# Side-chain swaps in a minibinder against Cas2

The target is the CRISPR-associated protein Cas2 from Pseudomonadota, or possibly one domain of it. The binding site spans several β-strands, their neighbouring loops and the C-terminal helix.

Target sequence: MANNIFISYDLNTPGQNYNNLIEQIKNLGNWAHVQHSLWHVKSNLNATQIRDALLRHIDKNDNLVVIDTSNNAISWSNVSTAVAQHLNSTWNA

Starting minibinder, 74 residues: MSEKEMVIAMLERMLAATPKDDKSDRRFYRKMIKILRDNPNSKLAIIVVYLAMRNHFKRKARGEEDDEDDEEAQ

Here is the predicted structure of the unmutated complex.
Amino acid sequence: MANNIFISYDLNTPGQNYNNLIEQIKNLGNWAHVQHSLWHVKSNLNATQIRDALLRHIDKNDNLVVIDTSNNAISWSNVSTAVAQHLNSTWNA
Amino acid sequence: MSEKEMVIAMLERMLAATPKDDKSDRRFYRKMIKILRDNPNSKLAIIVVYLAMRNHFKRKARGEEDDEDDEEAQ
């Protein structure tokens, strides 16, 4: 059964074309564009696999969080140290 | 009352406090409530809502409106 995946991003590079990121999100499976920077997809990939696939299409200053609500898993890139510690101690511990 | 139910109640109060002619914010709160109701077995749905709210308020603070309607689902 495919997982319920939410993808949240915060893109910090004005003028950059993020069309490749959007196309990769749509290629993961059945999708809905829920809010400006929030997507839902059905995918057999786990949160870490999806994060790794999407990282190729964002800059190092962009924030990415991938949440799998079917398996209660979360993966991220480029969040603050305080946020990363909170997530690791609360959700991944 | 569960933490999720408490967050839903808060969002419903925020929705009720939003002027009826502010269609963008009212739609946003309804979407957040729907995420929580559609994912009853995951506390991570609260984190989804938190991130969406943070991004929404950042856009408002910069003076950015929600753009045209969301693309549909597939």

All structures and outcomes here are computed rather than measured, with each effect judged at the predicted interface. Every swap is in the binder, and each variant is built on and compared with the reference, meaning the best design so far.

## 1. K31->N

K31->N comes out ahead in the prediction and becomes the reference. In the binder's second helix, K31 hydrogen-bonds to target Q35 and the backbone of target V34. Asparagine keeps the backbone bond and trades the Q35 bond for packing against V34. A short amide may suit this strand because it bonds at close range with less flexibility than lysine.

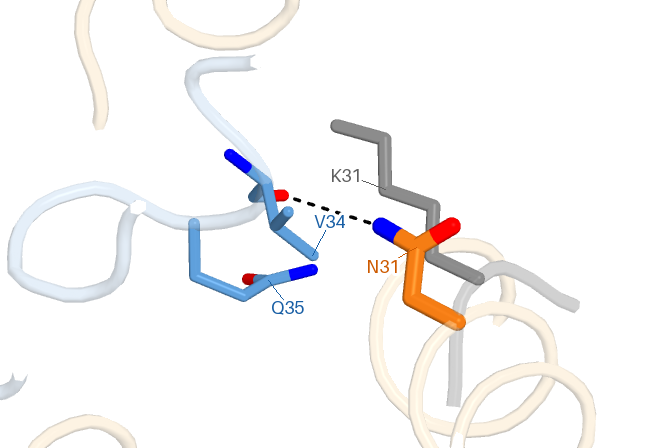
K31->N beside target V34 and Q35, with the old side chain gray, the new one orange and target residues blue. In every panel, a dashed line is a polar contact in that particular model; a bond that most other predictions lack is treated as absent in the text.

## 2. F28->L/L44->Q/V48->T

F28->L/L44->Q/V48->T leaves predicted binding about level and is not kept. Binder L28 still rests against target Q35. In the third helix, Q44 loses target A73 and W91, while T48 and the unchanged I47 lose target I67. A new hydrogen bond from binder R27 to the target V34 backbone may offset the thinner hydrophobic packing.

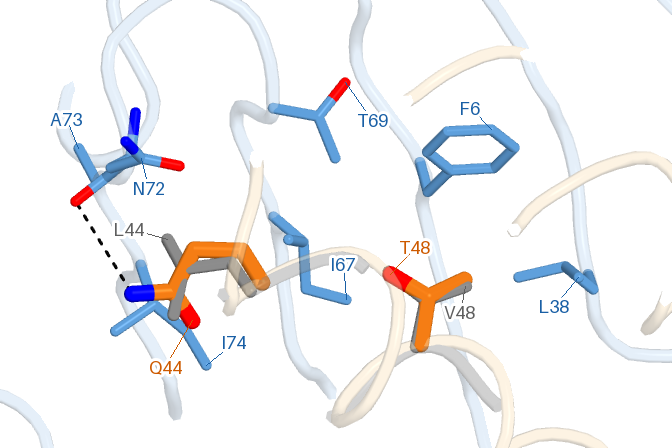
L44->Q and V48->T near target F6, L38, I67 and N72.

## 3. K43->R/L44->N/E71->L/A73->F

K43->R/L44->N/E71->L/A73->F is predicted to impair binding severely. The variant cannot be placed reliably, so its contacts are unknown. Binder L44 lies against target I67, N72, A73 and W91 in the reference, and asparagine may suit that largely nonpolar patch poorly. The other swaps could equally be responsible.

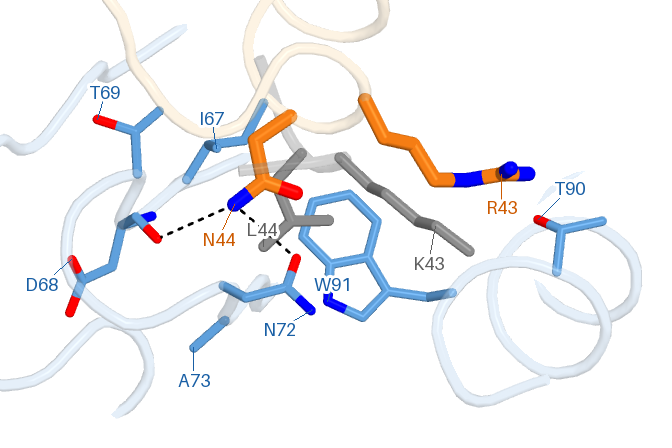
L44->N and K43->R near target I67, N72, T90 and W91.

## 4. I35->R/L44->I/D66->P/D70->I

With I35->R/L44->I/D66->P/D70->I, the design falls far behind in the prediction. No dependable binding arrangement emerges. Arginine puts a charge where binder I35 meets the ring of target F6, and proline restricts the backbone of the binder's tail. Either could be costly, but neither is tested alone.

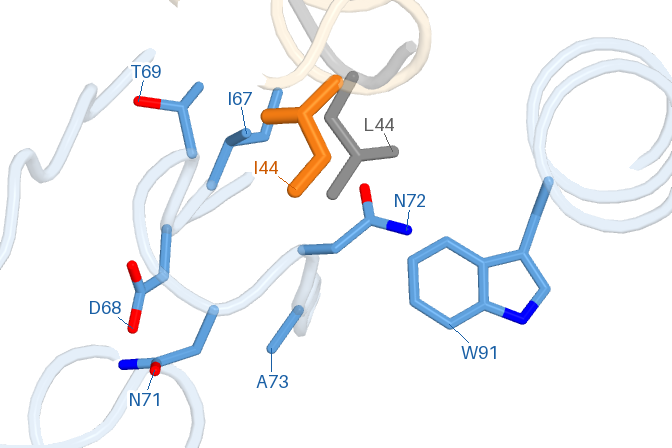
L44->I near target I67, N72 and W91, with the variant laid onto the reference pose.

## 5. F28->Y/M32->T/N55->Y/A73->K

F28->Y/M32->T/N55->Y/A73->K is predicted to diminish binding sharply. Its position on the target is uncertain. In the reference, binder N55 hydrogen-bonds to target S8 and the backbone of target Y9. A bulky tyrosine is unlikely to reproduce that close polar fit, although the accompanying swaps prevent a firm attribution.

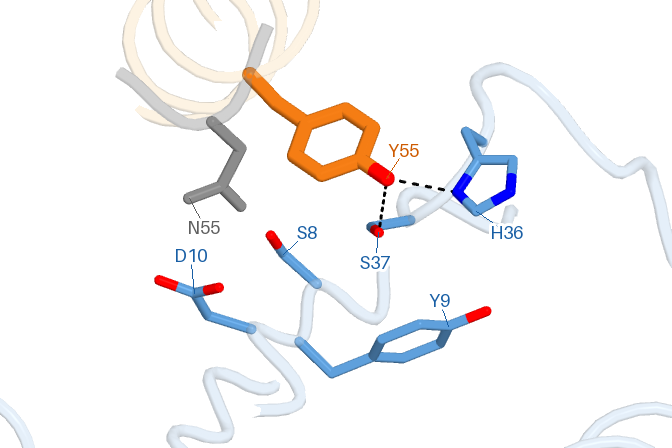
N55->Y near target S8, Y9 and D10.

## 6. N39->Q/I47->E/E71->D

The variant N39->Q/I47->E/E71->D comes out far behind in the prediction. It yields no trustworthy complex. Binder I47 normally lies against target I67, L87 and T90, where burying a carboxylate would probably be expensive. Lengthening binder N39 could also disturb its hydrogen bond to target T69.

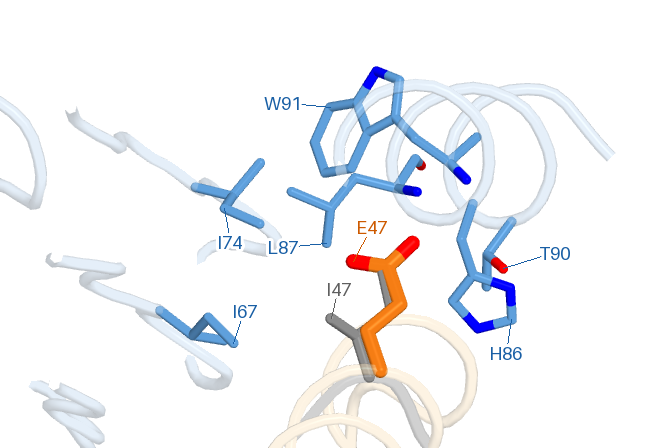
I47->E near target I67, L87 and T90, with the variant laid onto the reference pose.

## 7. I47->M

I47->M makes no appreciable difference in the prediction, and isoleucine stays. Methionine keeps contact with target I67 and L87 but not T90, and binder Y50 slips away from target H86. The position appears to tolerate another hydrophobic side chain of similar size.

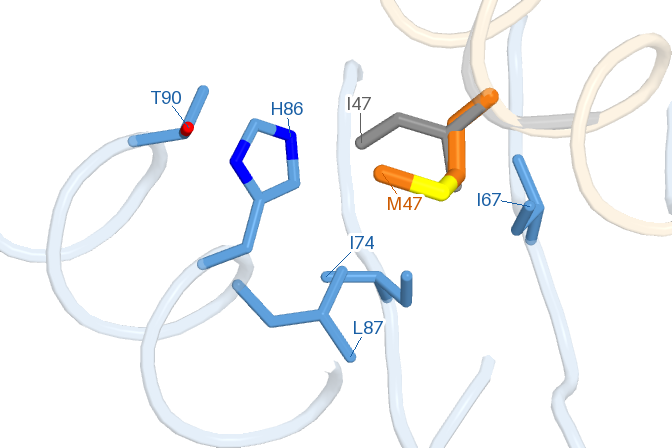
I47->M near target I67, L87 and T90.

## 8. L44->A/Y50->W/E65->K/E71->Y

L44->A/Y50->W/E65->K/E71->Y is predicted to improve binding and becomes the reference. Binder A44 gives up target I67 and A73, but sits against target T69 and W91 and bonds through its backbone to target N72. Binder W50 covers target V83 as well as H86. In the tail, Y71 lies across target H33, Q35 and H36, where glutamate only grazed H33. Binder K65 has no stable partner.

Elsewhere, binder I47 shifts from target I67 to W91, and binder R54 reaches target V83. Broader aromatic surfaces and a closer-seated helix could both contribute, but no swap can be credited individually.

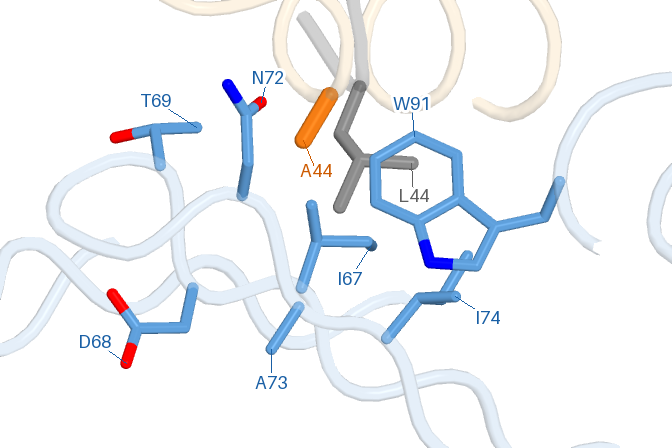
L44->A near target I67, T69, N72 and W91.

## 9. A73->Y

A73->Y comes out behind in the prediction. Tyrosine touches target A32 just as alanine does, and binder Y71 even gains target V34, so the contacts do not explain the loss. This tail position may simply favor a small side chain.

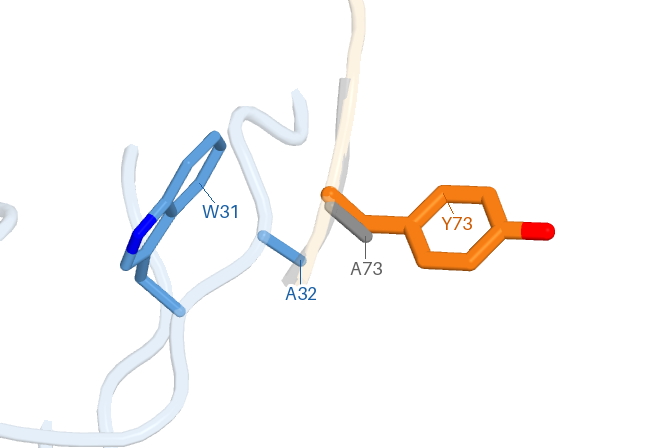
A73->Y beside target W31 and A32.

## 10. M32->Q/S42->H/R54->I/E72->I

M32->Q/S42->H/R54->I/E72->I is predicted to impair binding greatly. The variant has no well-defined placement. The swaps replace binder S42, which hydrogen-bonds to target T69 and N72, binder R54, which meets target V83, and binder E72, which lies along target W31 and H33. Histidine may be too large for the serine's niche, though the cause is unresolved.

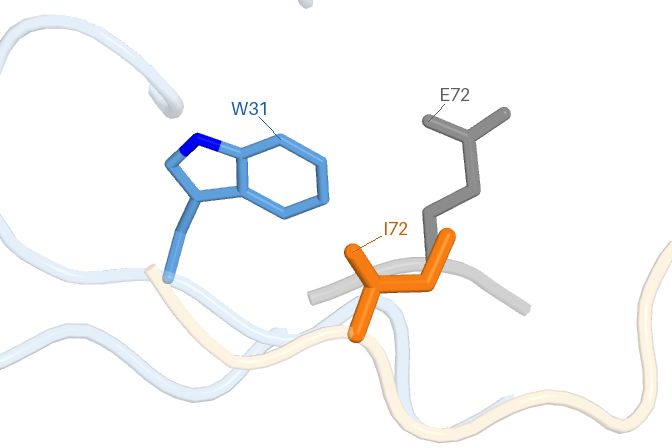
E72->I beside target W31.

## 11. N41->E/L51->M/Q74->M

For N41->E/L51->M/Q74->M, the prediction puts the variant far behind. Binder L51 is seated against target S8 and V65, whereas methionine only brushes them. Binder M74 keeps its packing and backbone pairing with target W31 but loses glutamine's additional hydrogen bond. Binder E41 finds no steady partner, and binder N39 stops packing against target T69. The interface seems to loosen in several places at once.

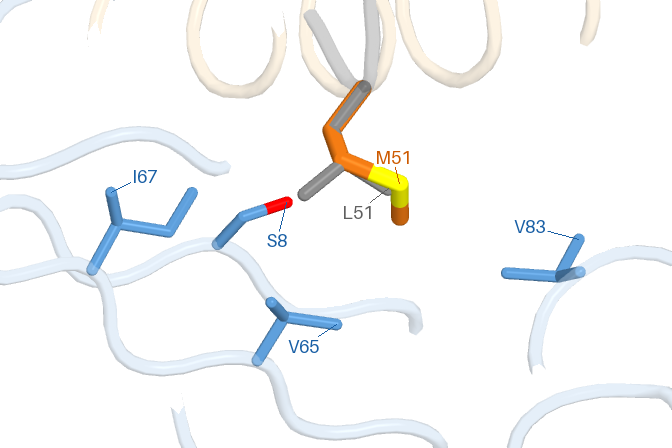
L51->M near target S8, V65 and V83.

## 12. E72->D

Predicted binding is essentially unchanged by E72->D, and glutamate stays. Aspartate retains both the packing against target W31 and the backbone pairing with target H33. That pairing uses main-chain atoms, which may explain why a slightly shorter side chain matters little.

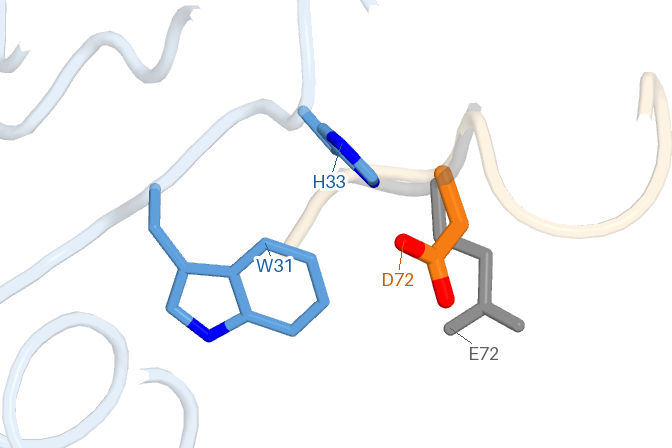
E72->D beside target W31 and H33.

## 13. R59->L

R59->L is predicted to diminish binding. In the third helix, binder R59 both rests against target H36 and hydrogen-bonds to it. Leucine keeps only the packing, and binder I47 also loses target T90. A long polar side chain appears to suit this histidine better than a purely hydrophobic one.

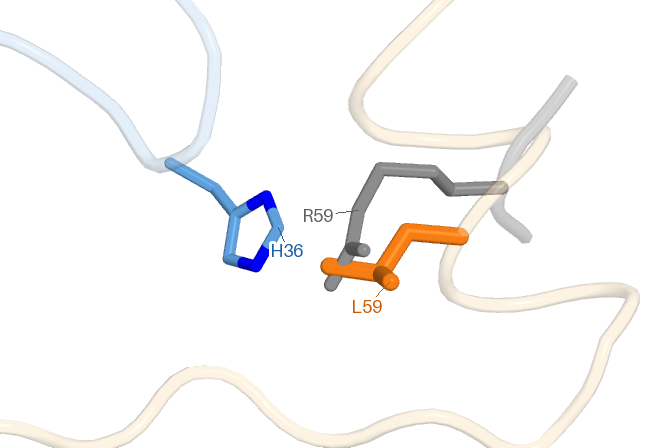
R59->L beside target H36.

## 14. K43->R/W50->Y/Y71->L/A73->F

K43->R/W50->Y/Y71->L/A73->F finishes far behind in the prediction. Binder R43 exchanges a backbone bond to target N72 for bonds to the target T90 and A93 backbones, and binder F73 still meets target A32. However, binder Y50 holds neither target V83 nor H86, L71 only skims target H33, and I47 loses target T90. Reduced aromatic coverage is a plausible cause, as is the added bulk at binder position 73.

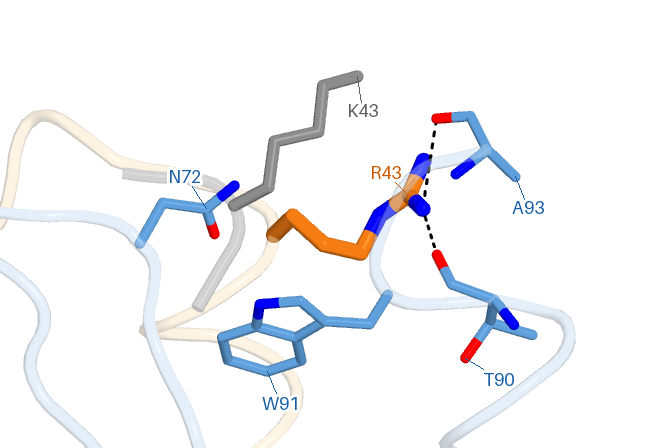
K43->R near target N72, T90, W91 and A93.

## 15. K43->H

K43->H comes out about even in the prediction and is not adopted. The backbone hydrogen bond to target N72 persists, as it needs no particular side chain. Histidine adds packing against target T90 without evident benefit.

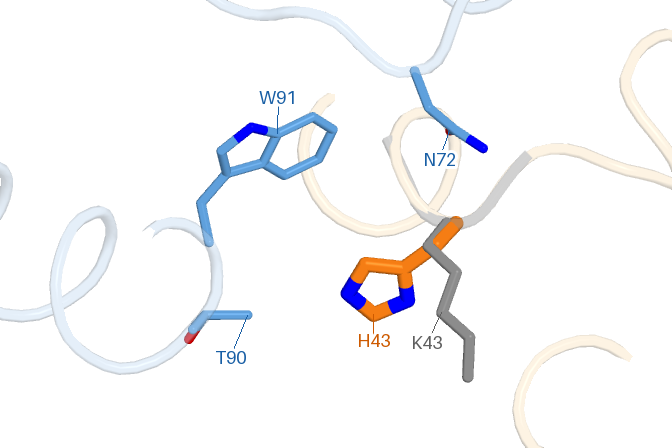
K43->H near target N72, T90 and W91.

## 16. F28->S/S42->Y/N55->I/R59->Q

The prediction has F28->S/S42->Y/N55->I/R59->Q impairing binding markedly. Binder Y42 loses serine's bonds to target T69 and N72, and I55 cannot make asparagine's bonds to target S8 and Y9. Binder L51 also loses target S8, and Y71 loses target H36.

Some polar contacts form: binder S28 to target Q35, Q59 to target H36 and S37, N41 to target T69, and R62 to target D10. They do not compensate, which suggests that the compact polar residues at binder positions 42 and 55 are hard to replace.

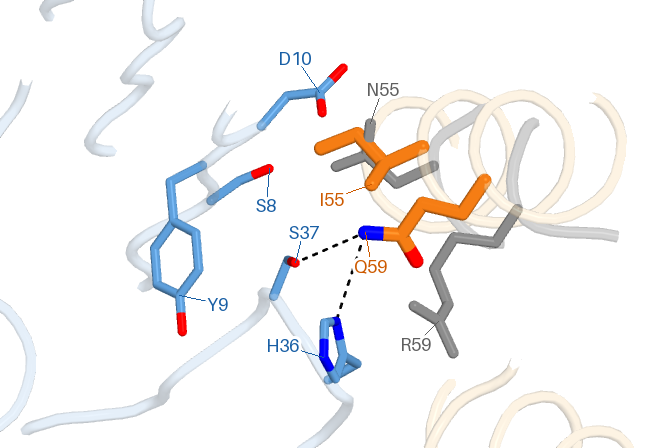
N55->I and R59->Q near target S8, Y9, H36 and S37.

## 17. F28->R/A45->L/E72->V

F28->R/A45->L/E72->V is predicted to diminish binding heavily. No credible docking arrangement results. Arginine replaces the binder ring against target Q35, leucine adds bulk near target T69, and β-branched valine alters the tail beside target W31 and H33. Their effects cannot be separated.

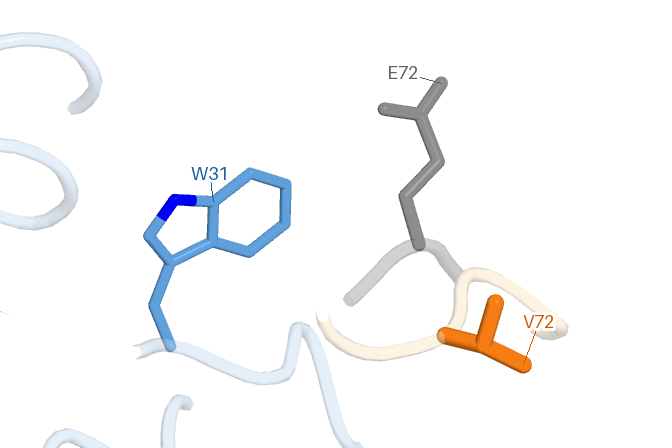
E72->V beside target W31.

## 18. M14->R/K20->E/D66->E

M14->R/K20->E/D66->E is predicted to boost binding and is carried forward. Binder positions 14 and 20, in the first helix and a loop, make no steady target contact before or after, and E66 only grazes target Q35 and H36.

The main changes occur elsewhere. Binder R62 gains a salt bridge with target D10 and a hydrogen bond to target N12, while binder N41 bonds to the target T69 backbone. Binder N39 releases T69, and binder N31 stops packing against target V34. The benefit is probably indirect, and the contacts do not reveal which swap produces it.

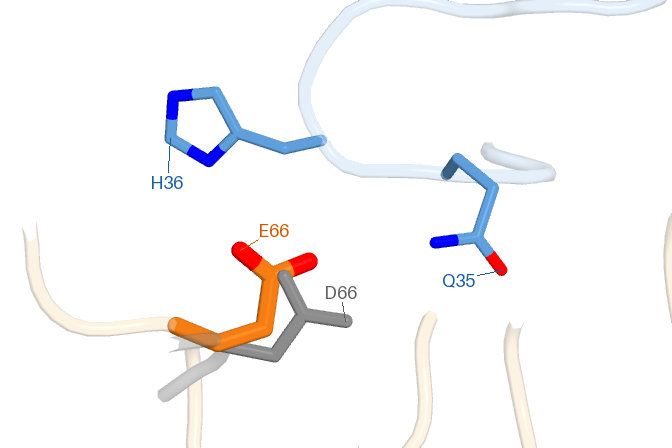
D66->E near target Q35 and H36.

## The final design

The best design carries M14->R/K20->E/K31->N/L44->A/Y50->W/E65->K/D66->E/E71->Y. It comes out far ahead of the start in the prediction, with a confidently modelled interface.

Final sequence: MSEKEMVIAMLERRLAATPEDDKSDRRFYRNMIKILRDNPNSKAAIIVVWLAMRNHFKRKARGEKEDEDDYEAQ

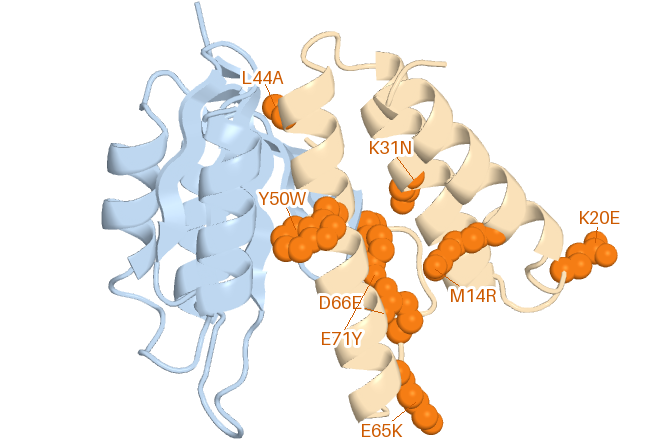
The whole final complex, with the target pale blue, the binder pale orange and side chains that differ from the start as orange spheres.

## What the predictions favor against Cas2

The predictions favor a hydrophobic centre bordered by polar contacts. Binder I35, A44, I47, V48 and L51 cover target F6, L38, V65, I67 and W91, while a large aromatic at binder position 50 spans target V83 and H86. Position 47 also accepts methionine.

At the border, short polar side chains are favored at binder position 31, for the target V34 backbone, and position 55, for target S8 and Y9. Small polar residues at binder positions 41 and 42 suit the region of target T69 and N72. Basic residues at binder positions 58 and 62 pair with target D10, and arginine at 59 suits target H36.

The binder's tail favors tyrosine at 71, across target H33 to H36, and backbone pairing from 72 and 74 to target H33 and W31, with alanine between them.

The clearest swaps to avoid are tyrosine at binder position 73 and leucine at 59, each predicted to impair binding on its own. Charges at binder positions 35 or 47, bulky residues at 42, loss of the amide at 55, and smaller side chains at 50 or 71 also look unfavorable, though that evidence comes only from combined swaps.